# Shaping a minibinder for a polyketide cyclase

The starting design is a 64-residue minibinder that lays two helices against a polyketide cyclase from Streptomycetaceae. Every structure and binding outcome here comes from computation, not experiment.

Target sequence: MDLSGTVWGATRPERAAPYPCDALVAGPAEAWFRAVDVAAPPGLAFRWVRQLTIAPYSYDWIDFRGQRSPRTLVPELPEPAPGQPFLVFEIAGFETGTHLTGVLPARLAERHGQMAVSYTLSPREGGCRLVVKVVTEAGGPLPRRLRRRLLAWGDLVMMRKQLLTLKKLAERDARRQPGSADAGPGGDSSPS

Starting design: LLIADLIDFFLDMYEYYKEKSTEYGKEYKKKKNDDDDDDDYAKRIMNYYKNMAHYFLFFALLLL

The two are predicted to dock like this:
Amino acid sequence: MDLSGTVWGATRPERAAPYPCDALVAGPAEAWFRAVDVAAPPGLAFRWVRQLTIAPYSYDWIDFRGQRSPRTLVPELPEPAPGQPFLVFEIAGFETGTHLTGVLPARLAERHGQMAVSYTLSPREGGCRLVVKVVTEAGGPLPRRLRRRLLAWGDLVMMRKQLLTLKKLAERDARRQPGSADAGPGGDSSPS
Amino acid sequence: LLIADLIDFFLDMYEYYKEKSTEYGKEYKKKKNDDDDDDDYAKRIMNYYKNMAHYFLFFALLLL
């Protein structure tokens, strides 16, 4: 039983796989994994992941301004580019339909440790699999290690809500576009 | 020591995202002088960072 707050929804093979964020944190690191199945094509799910550049899709943003994360895809978002906002991160890299990767701004990383994230999508029969890896600098004095433990649990709570919300919205949109061509590569015994 | 480290972390996050919100707010005000409508990317990012900064400030104040 893992009480560290580092894993929600991800499998052991997924935790052993490489991710683009791995290269963005030097030295000893701790990883956090969150994952959901999404019954929508990877391209559509990626469009919802891109919405994280303008909204958090988690608890609580409503309380201060009445603002909500948009429940429809916002048209004409800037193409992802390095340095653009992405949650607490800045975009470090992306591949449409496959991943969006961010890094903690250098000023914050110098004081509090490096941190990076990859939101990754892989095709599955009936949709896709969304796996998120967060890597954060490990070690340090006891207060820093305790803070990291609290932040891991806080992230788990916030990101579980986020991923379930993105899943719900992407699946809703997939149902509104029945017959989206070739959404899943599924690719088995139903050849043409 | 843990409480002080957490307060330091949350206040640094607050200050950073407050600064970022201010930067995008200046960009939004420049565009508002056009005849343009107000559903501007700069306005969205200004508010996004403002809310984020307020959450970090709230958490810092809880630890007092």
């Amino acid at each position: 039983m893992d009480l560290s707050g580092t894993v929600w929804g991800a499998t052991r093979p997924e935790r052993a796989a490489p991710y683009p964020c791995d290269a963005l944190v030097a030295g000893p690191a701790e990883a956090w994994f969150r994952a959901v199945d999404v019954a929508a094509p990877p391209g559509l799910a990626f469009r919802w992941v891109r919405q994280l550049t303008i909204a958090p899709y988690s608890y609580d943003w409503i309380d201060f301004r009445g603002q909500r994360s948009p429940r429809t895809l916002v048209p004409e978002l800037p193409e992802p580019a390095p340095g653009q906002p992405f949650l607490v991160f800045e975009i470090a890299g992306f591949e449409t339909g496959t991943h969006l990767t961010g890094v903690l701004p250098a000023r914050l990383a110098e004081r509090h440790g490096q941190m990076a994230v990859s939101y990754t999508l892989s095709p599955r029969e009936g949709g896709c699999r969304l796996v998120v890896k967060v890597v954060t600098e490990a070690g340090g004095p006891l207060p820093r290690r305790l803070r990291r433990r609290l932040l891991a649990w806080g992230d788990l709570v916030m990101m579980r809500k986020q991923l379930l919300t993105l899943k719900k919205l992407a699946e809703r949109d997939a149902r509104r576009q029945p017959g989206s061509a070739d959404a899943g590569p599924g690719g088995d015994s139903s050849p043409s | 020591l843990l409480i002080a480290d957490l307060i330091d972390f949350f206040l640094d996050m607050y200050e950073y995202y407050k600064e970022k919100s201010t930067e995008y707010g200046k960009e939004y005000k420049k565009k508002k002088n056009d005849d343009d409508d107000d559903d501007d990317y700069a306005k969205r990012i200004m508010n996004y960072y403002k809310n984020m900064a307020h959450y970090f400030l709230f958490f810092a104040l809880l630890l007092l």

Binder helix 1 sets nonpolar side chains against target V88, L108 and L151, and acidic ones against target R107, R111 and R147. Helix 2 covers target I54, W61, F64 and P85. Each round mutates the parent, the best binder so far.

## Round 1

F9W/Y41M/I45L/N51F enlarges a ring resting on target H112, R147 and L151, and replaces residues touching target P78, P85 and W61. The variant's predicted affinity is lower than the parent's.

Binder W9 additionally reaches target L104, M41 and L45 move to target I54, and F51 meets target I62, D63 and F64. Packing lost by binder Y16, Y17 and R44 may outweigh these gains.

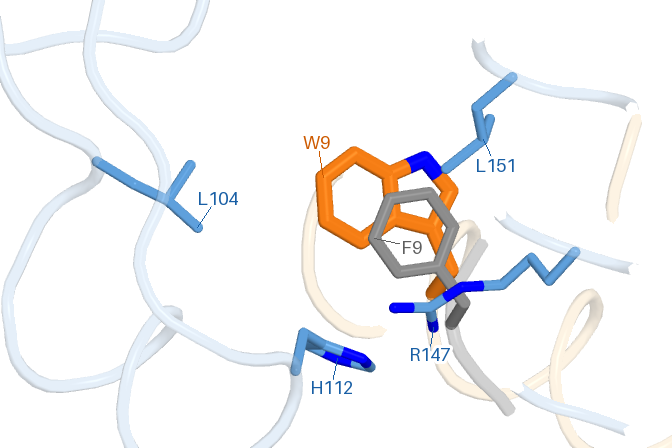
F9W beside target L104, H112, R147 and L151, with the old side chain gray, the new one orange and the target blue. Each close-up shows one of several predicted models, with close polar atoms joined by dashes; some don't hold up in repeat predictions, and the text doesn't count them.

## Round 2

Binder Y16 hydrogen-bonds to target E90 and lies against P105, R107 and L108, while binder Y24 grazes target P85. When Y16V/Y24W is introduced, predicted binding is weakened.

Valine retains only target L108, and tryptophan finds no lasting partner. Valine is probably too short to span this patch, even though binder K20 now pairs with target E90.

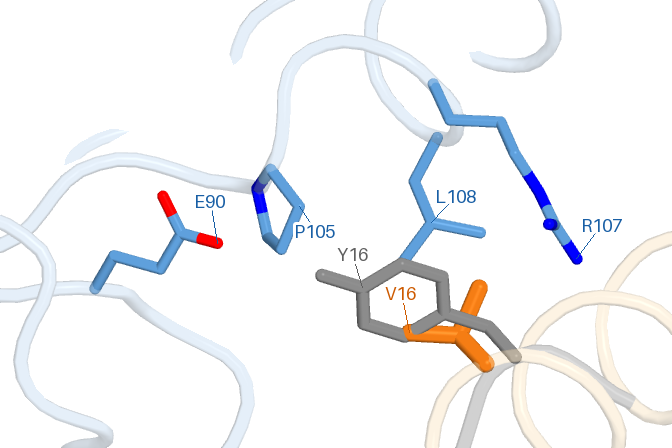
Y16V with target E90, P105, R107 and L108.

## Round 3

E15D/Y17E changes a glutamate skimming target R107 and a tyrosine that touches target V88 and L108 and hydrogen-bonds to the V88 backbone. Carrying both, the binder is predicted to bind worse than the parent.

Binder D15 stays peripheral, and E17 only brushes target L87 and V88. A carboxylate likely suits this nonpolar surface poorly.

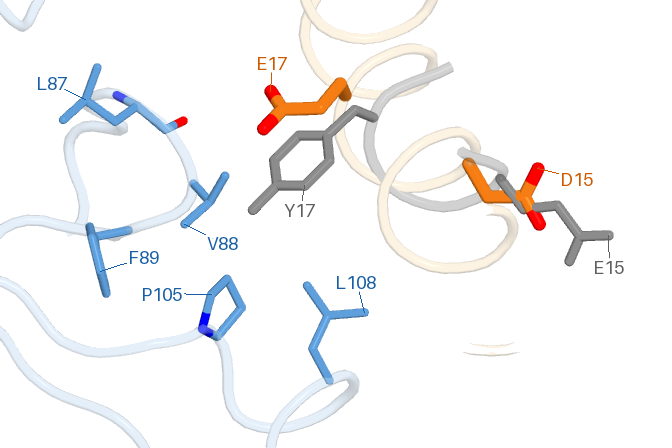
Y17E and E15D with target L87, V88 and L108.

## Round 4

L6M/Y55R replaces residues resting on target R147 and W61, respectively. Predicted affinity is similar, so the parent stays.

Methionine keeps target R147, while arginine meets target I62 and hydrogen-bonds to the backbone of S58 and Y59. These bonds may offset the lost aromatic packing.

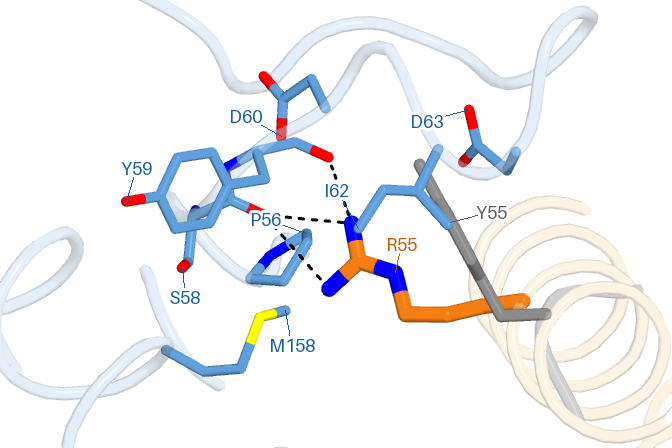
Y55R with target S58, Y59 and I62.

## Round 5

L1Y/F9V/Y16F/Y24H alters the leucine on target P143, the ring spanning target H112, R147 and L151, and the tyrosines by target E90 and P85. With these introduced, predicted binding is greatly weakened.

Binder Y1 and H24 make no stable contact, and V9 loses target L151. Binder F16 preserves its packing but lacks the hydroxyl for target E90. These losses plausibly add up.

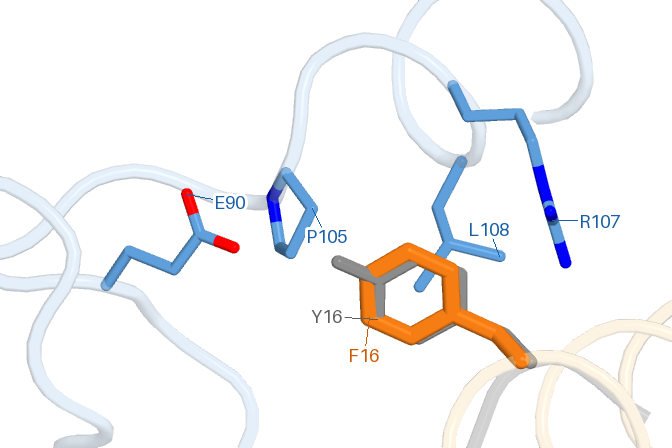
Y16F with target E90, P105, R107 and L108.

## Round 6

Y16D/Y24E/H54F/F56V puts acids in place of the tyrosines by target E90 and P85, and changes residues on target F64 and V88. Carrying these, the binder is expected to bind far worse.

It cannot be placed reliably on the target, so new contacts are unknown. Losing several aromatic rings is a possible cause.

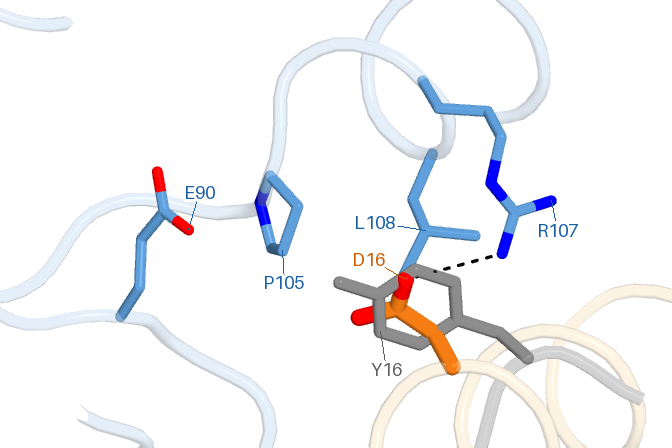
Y16D with target E90, P105, R107 and L108.

## Round 7

Y49F/H54L removes polar groups from residues touching target P85 and F64. The variant's computed affinity is much lower.

Both replacements keep their partners. Elsewhere, binder Y16, Y17 and R44 lose some packing while new polar bonds form. The contacts do not explain so large a drop.

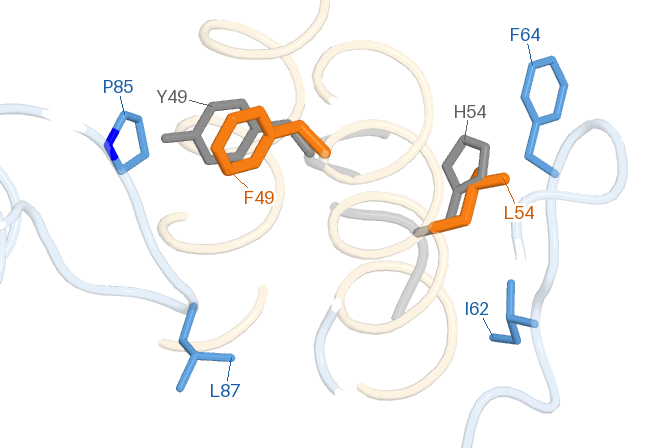
Y49F and H54L with target F64 and P85.

## Round 8

F9I/Y16F/Y17H/Y55F changes aromatics whose target partners include L151, E90, V88 and W61, respectively. When it enters the parent, modelled binding is weakened.

Binder I9 loses target L151, and F16 loses target E90 and R107. Binder H17 shifts its backbone bond to target L87, while F55 retains target W61. Thinner contact along helix 1 is the likely cost.

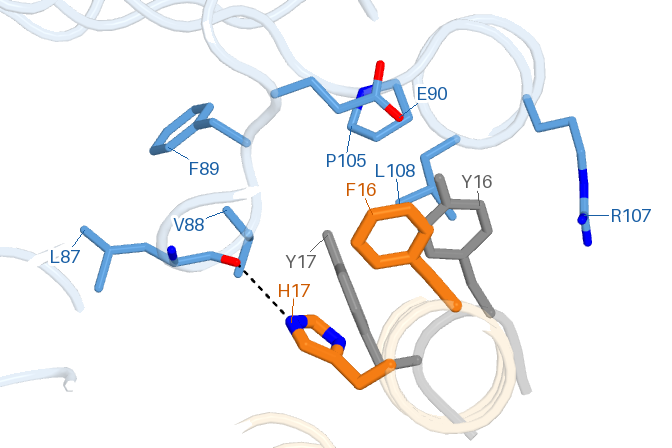
Y16F and Y17H with target L87, V88, E90 and L108.

## Round 9

Binder D5 forms a salt bridge with target R147, which binder F9 also touches. Binder K50 lies near the like-charged target R65, and M52 rests on target W61, L87 and V88. Carrying D5E/F9Y/K50R/M52F, the binder is predicted to bind better and becomes the parent.

Binder E5 bridges both target R144 and R147 and touches P143. Binder Y9 keeps the old ring's partners, R50 grazes target R65, and F52 covers target L87 and V88. Glutamate's extra reach is an appealing explanation, but no mutation is tested alone.

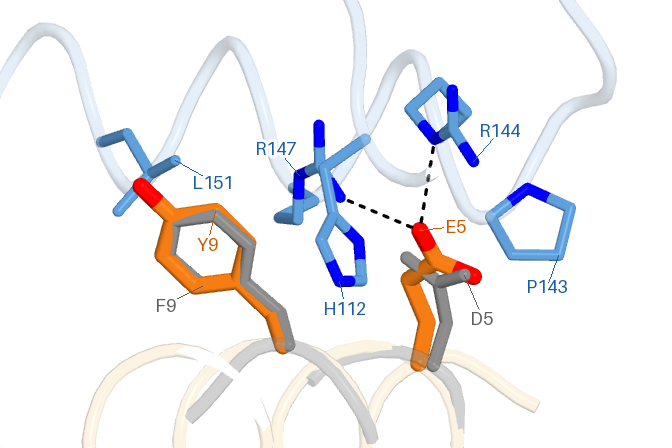
D5E and F9Y with target H112, P143, R144, R147 and L151.

## Round 10

M13F/Y48M replaces a methionine on target V88 and L108, and a tyrosine that lies along target T53 to P56 and bonds to the L52 and L87 backbones. Predicted affinity is higher, and both mutations are carried forward.

Binder F13 meets target L104, L108 and H112. Binder M48 gives up the hydrogen bonds but keeps target T53, I54 and A55, while F52 picks up target P56 and Y55 bonds to the target Y59 backbone. A better nonpolar fit may repay the lost bonds.

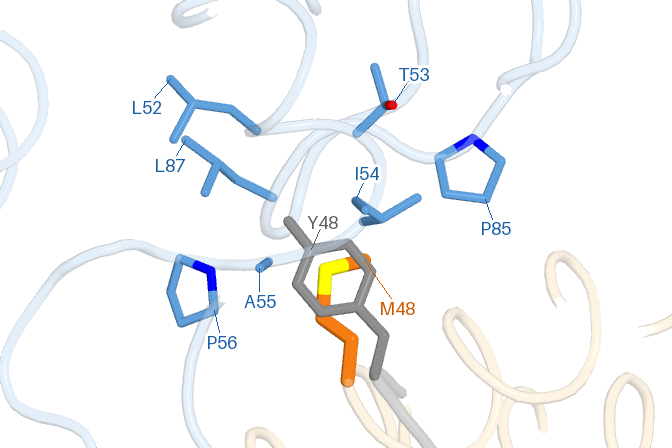
Y48M with target L52, T53, I54, A55 and L87.

## Round 11

Binder A42 and L63 have no persistent target partners. When A42F/L63V is introduced, predicted binding is essentially unchanged, and the parent is retained.

Neither replacement engages the target, which probably explains the indifference.

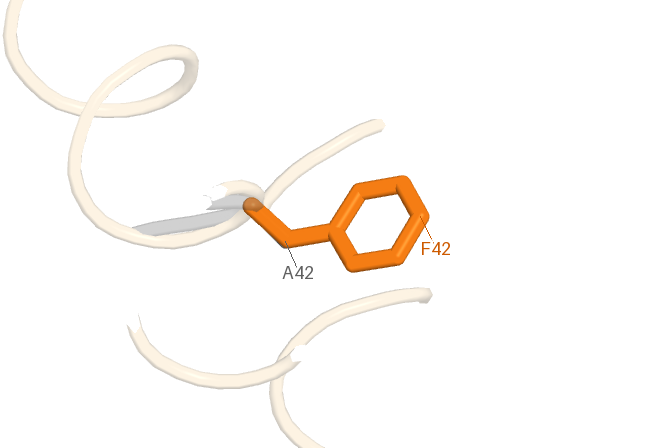
A42F, with no target residue near enough to draw.

## Round 12

Y9Q/Y17V removes one ring from target H112, R147 and L151 and another from target V88 and L108. Carrying this pair, the binder is predicted to bind far worse.

Glutamine hydrogen-bonds to target R147 but loses L151, and valine keeps only packing against target V88. The binder shifts, separating its E5 from target R144, which suggests that the rings help seat helix 1.

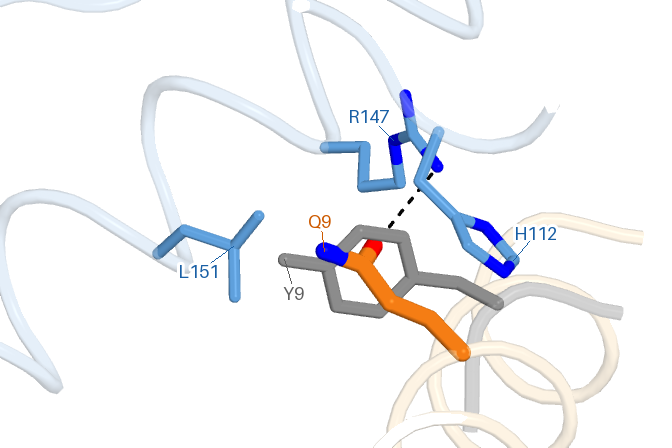
Y9Q with target H112, R147 and L151.

## Round 13

D12N/Y17F/I45W/M48D changes the aspartate bonded to target R111 and H112, the tyrosine bonded to target V88, and two residues on target I54. Predicted affinity is much lower.

No dependable binding arrangement emerges. Neutralizing a salt-bridge partner, deleting a hydroxyl and forcing bulk and charge against target I54 could each contribute.

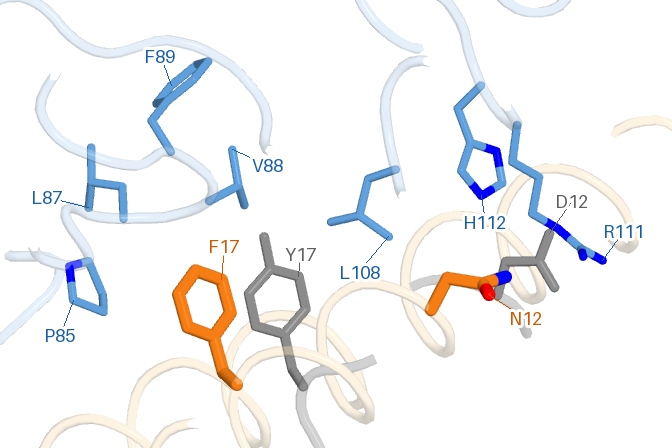
Y17F and D12N with target V88, L108, R111 and H112.

## Round 14

Binder L6 and Y9 touch target R147, F13 lies on target L104, L108 and H112, and E19 pairs with target R107. When L6M/Y9F/F13L/E19I is introduced, computed binding is sharply weakened.

The binder moves, placing M6 on target L151, F9 on target L104 and H112, and L13 on target V88 and L108. Binder I19 has no partner, and E5 loses target R144. The missing salt bridges and smaller residue at position 13 may share the blame.

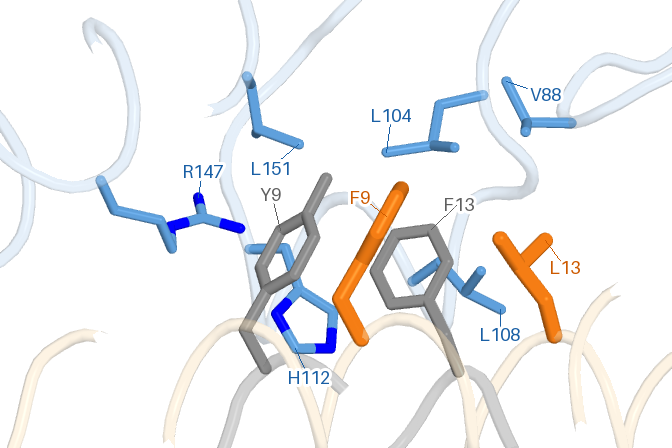
Y9F and F13L with target V88, L104, L108 and H112.

## Round 15

L1S/Y9F changes a terminal leucine that now only skims target P143 and the tyrosine on target H112, R147 and L151. Carrying both, the binder is predicted to bind better and becomes the parent.

Both positions keep their contacts, and binder R50 settles against target R65, leaving no clear cause for the gain. Y9F also appears in round 14, a reminder that a group's outcome need not reflect each member.

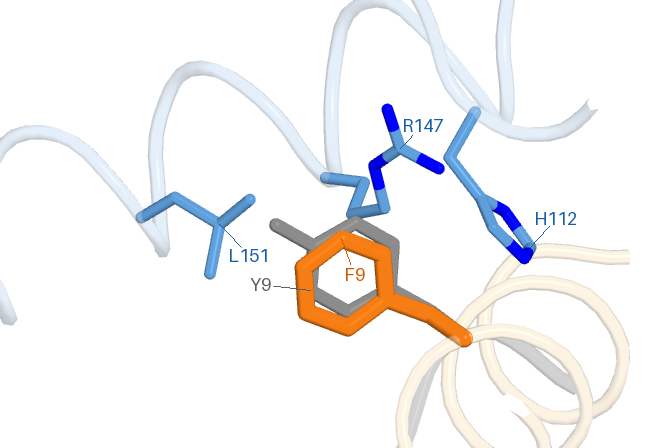
Y9F with target H112, R147 and L151.

## Round 16

E5G/Y17N/R50E/Y55W replaces the glutamate bridging target R144 and R147, the arginine beside target R65, and the tyrosines bonded to the target V88 and Y59 backbones. Predicted affinity is far lower.

Binder G5, N17 and E50 all disengage, while W55 meets target I62 and M158. Reversing the charge at position 50 yields no salt bridge, and the lost helix 1 contacts probably dominate.

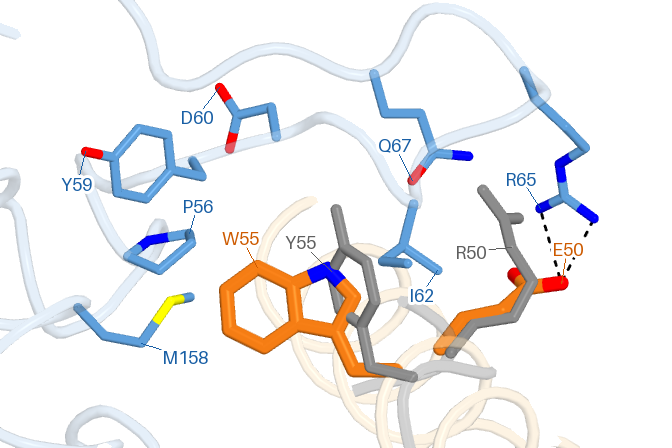
Y55W and R50E with target Y59, I62, R65 and M158.

## The resulting design

The best design comes from round 15 and carries L1S/D5E/M13F/Y48M/K50R/M52F, with position 9 back at phenylalanine. It is predicted to bind far better than the start, with a confidently modelled interface.

Final design: SLIAELIDFFLDFYEYYKEKSTEYGKEYKKKKNDDDDDDDYAKRIMNMYRNFAHYFLFFALLLL

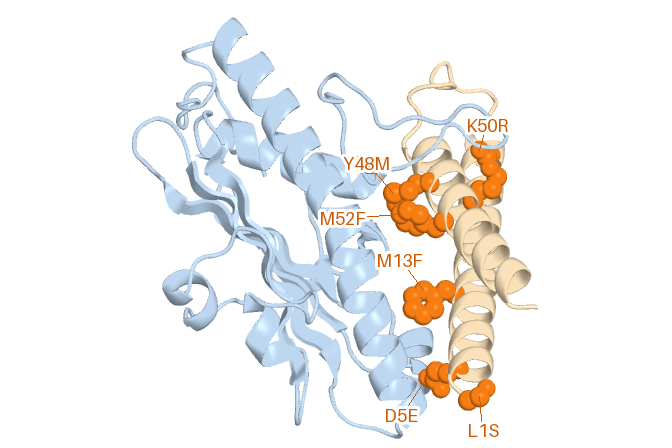
The final complex, with the target pale blue, the binder pale orange and side chains that differ from the start as orange spheres.

## What this target wants

On binder helix 1, the predictions favor aromatic rings bordered by acids. Phenylalanines at 9 and 13 cover target L104, L108, H112 and L151, and tyrosine is also accommodated at 9. Tyrosines at 16 and 17 combine packing with hydrogen bonds to target E90 and the V88 backbone. Binder E5, D12 and E19 pair with the target's arginines.

On helix 2, they favor nonpolar M48 and F52 against the target surface around I54, L87 and V88, while position 55 appears to accept tyrosine or arginine.

They disfavor variants that replace binder Y16 or Y17, remove the rings at 9 or 13, strip the acids from those salt bridges, or combine Y49F with H54L. Because the mutations come in groups, each preference at a single position remains an inference.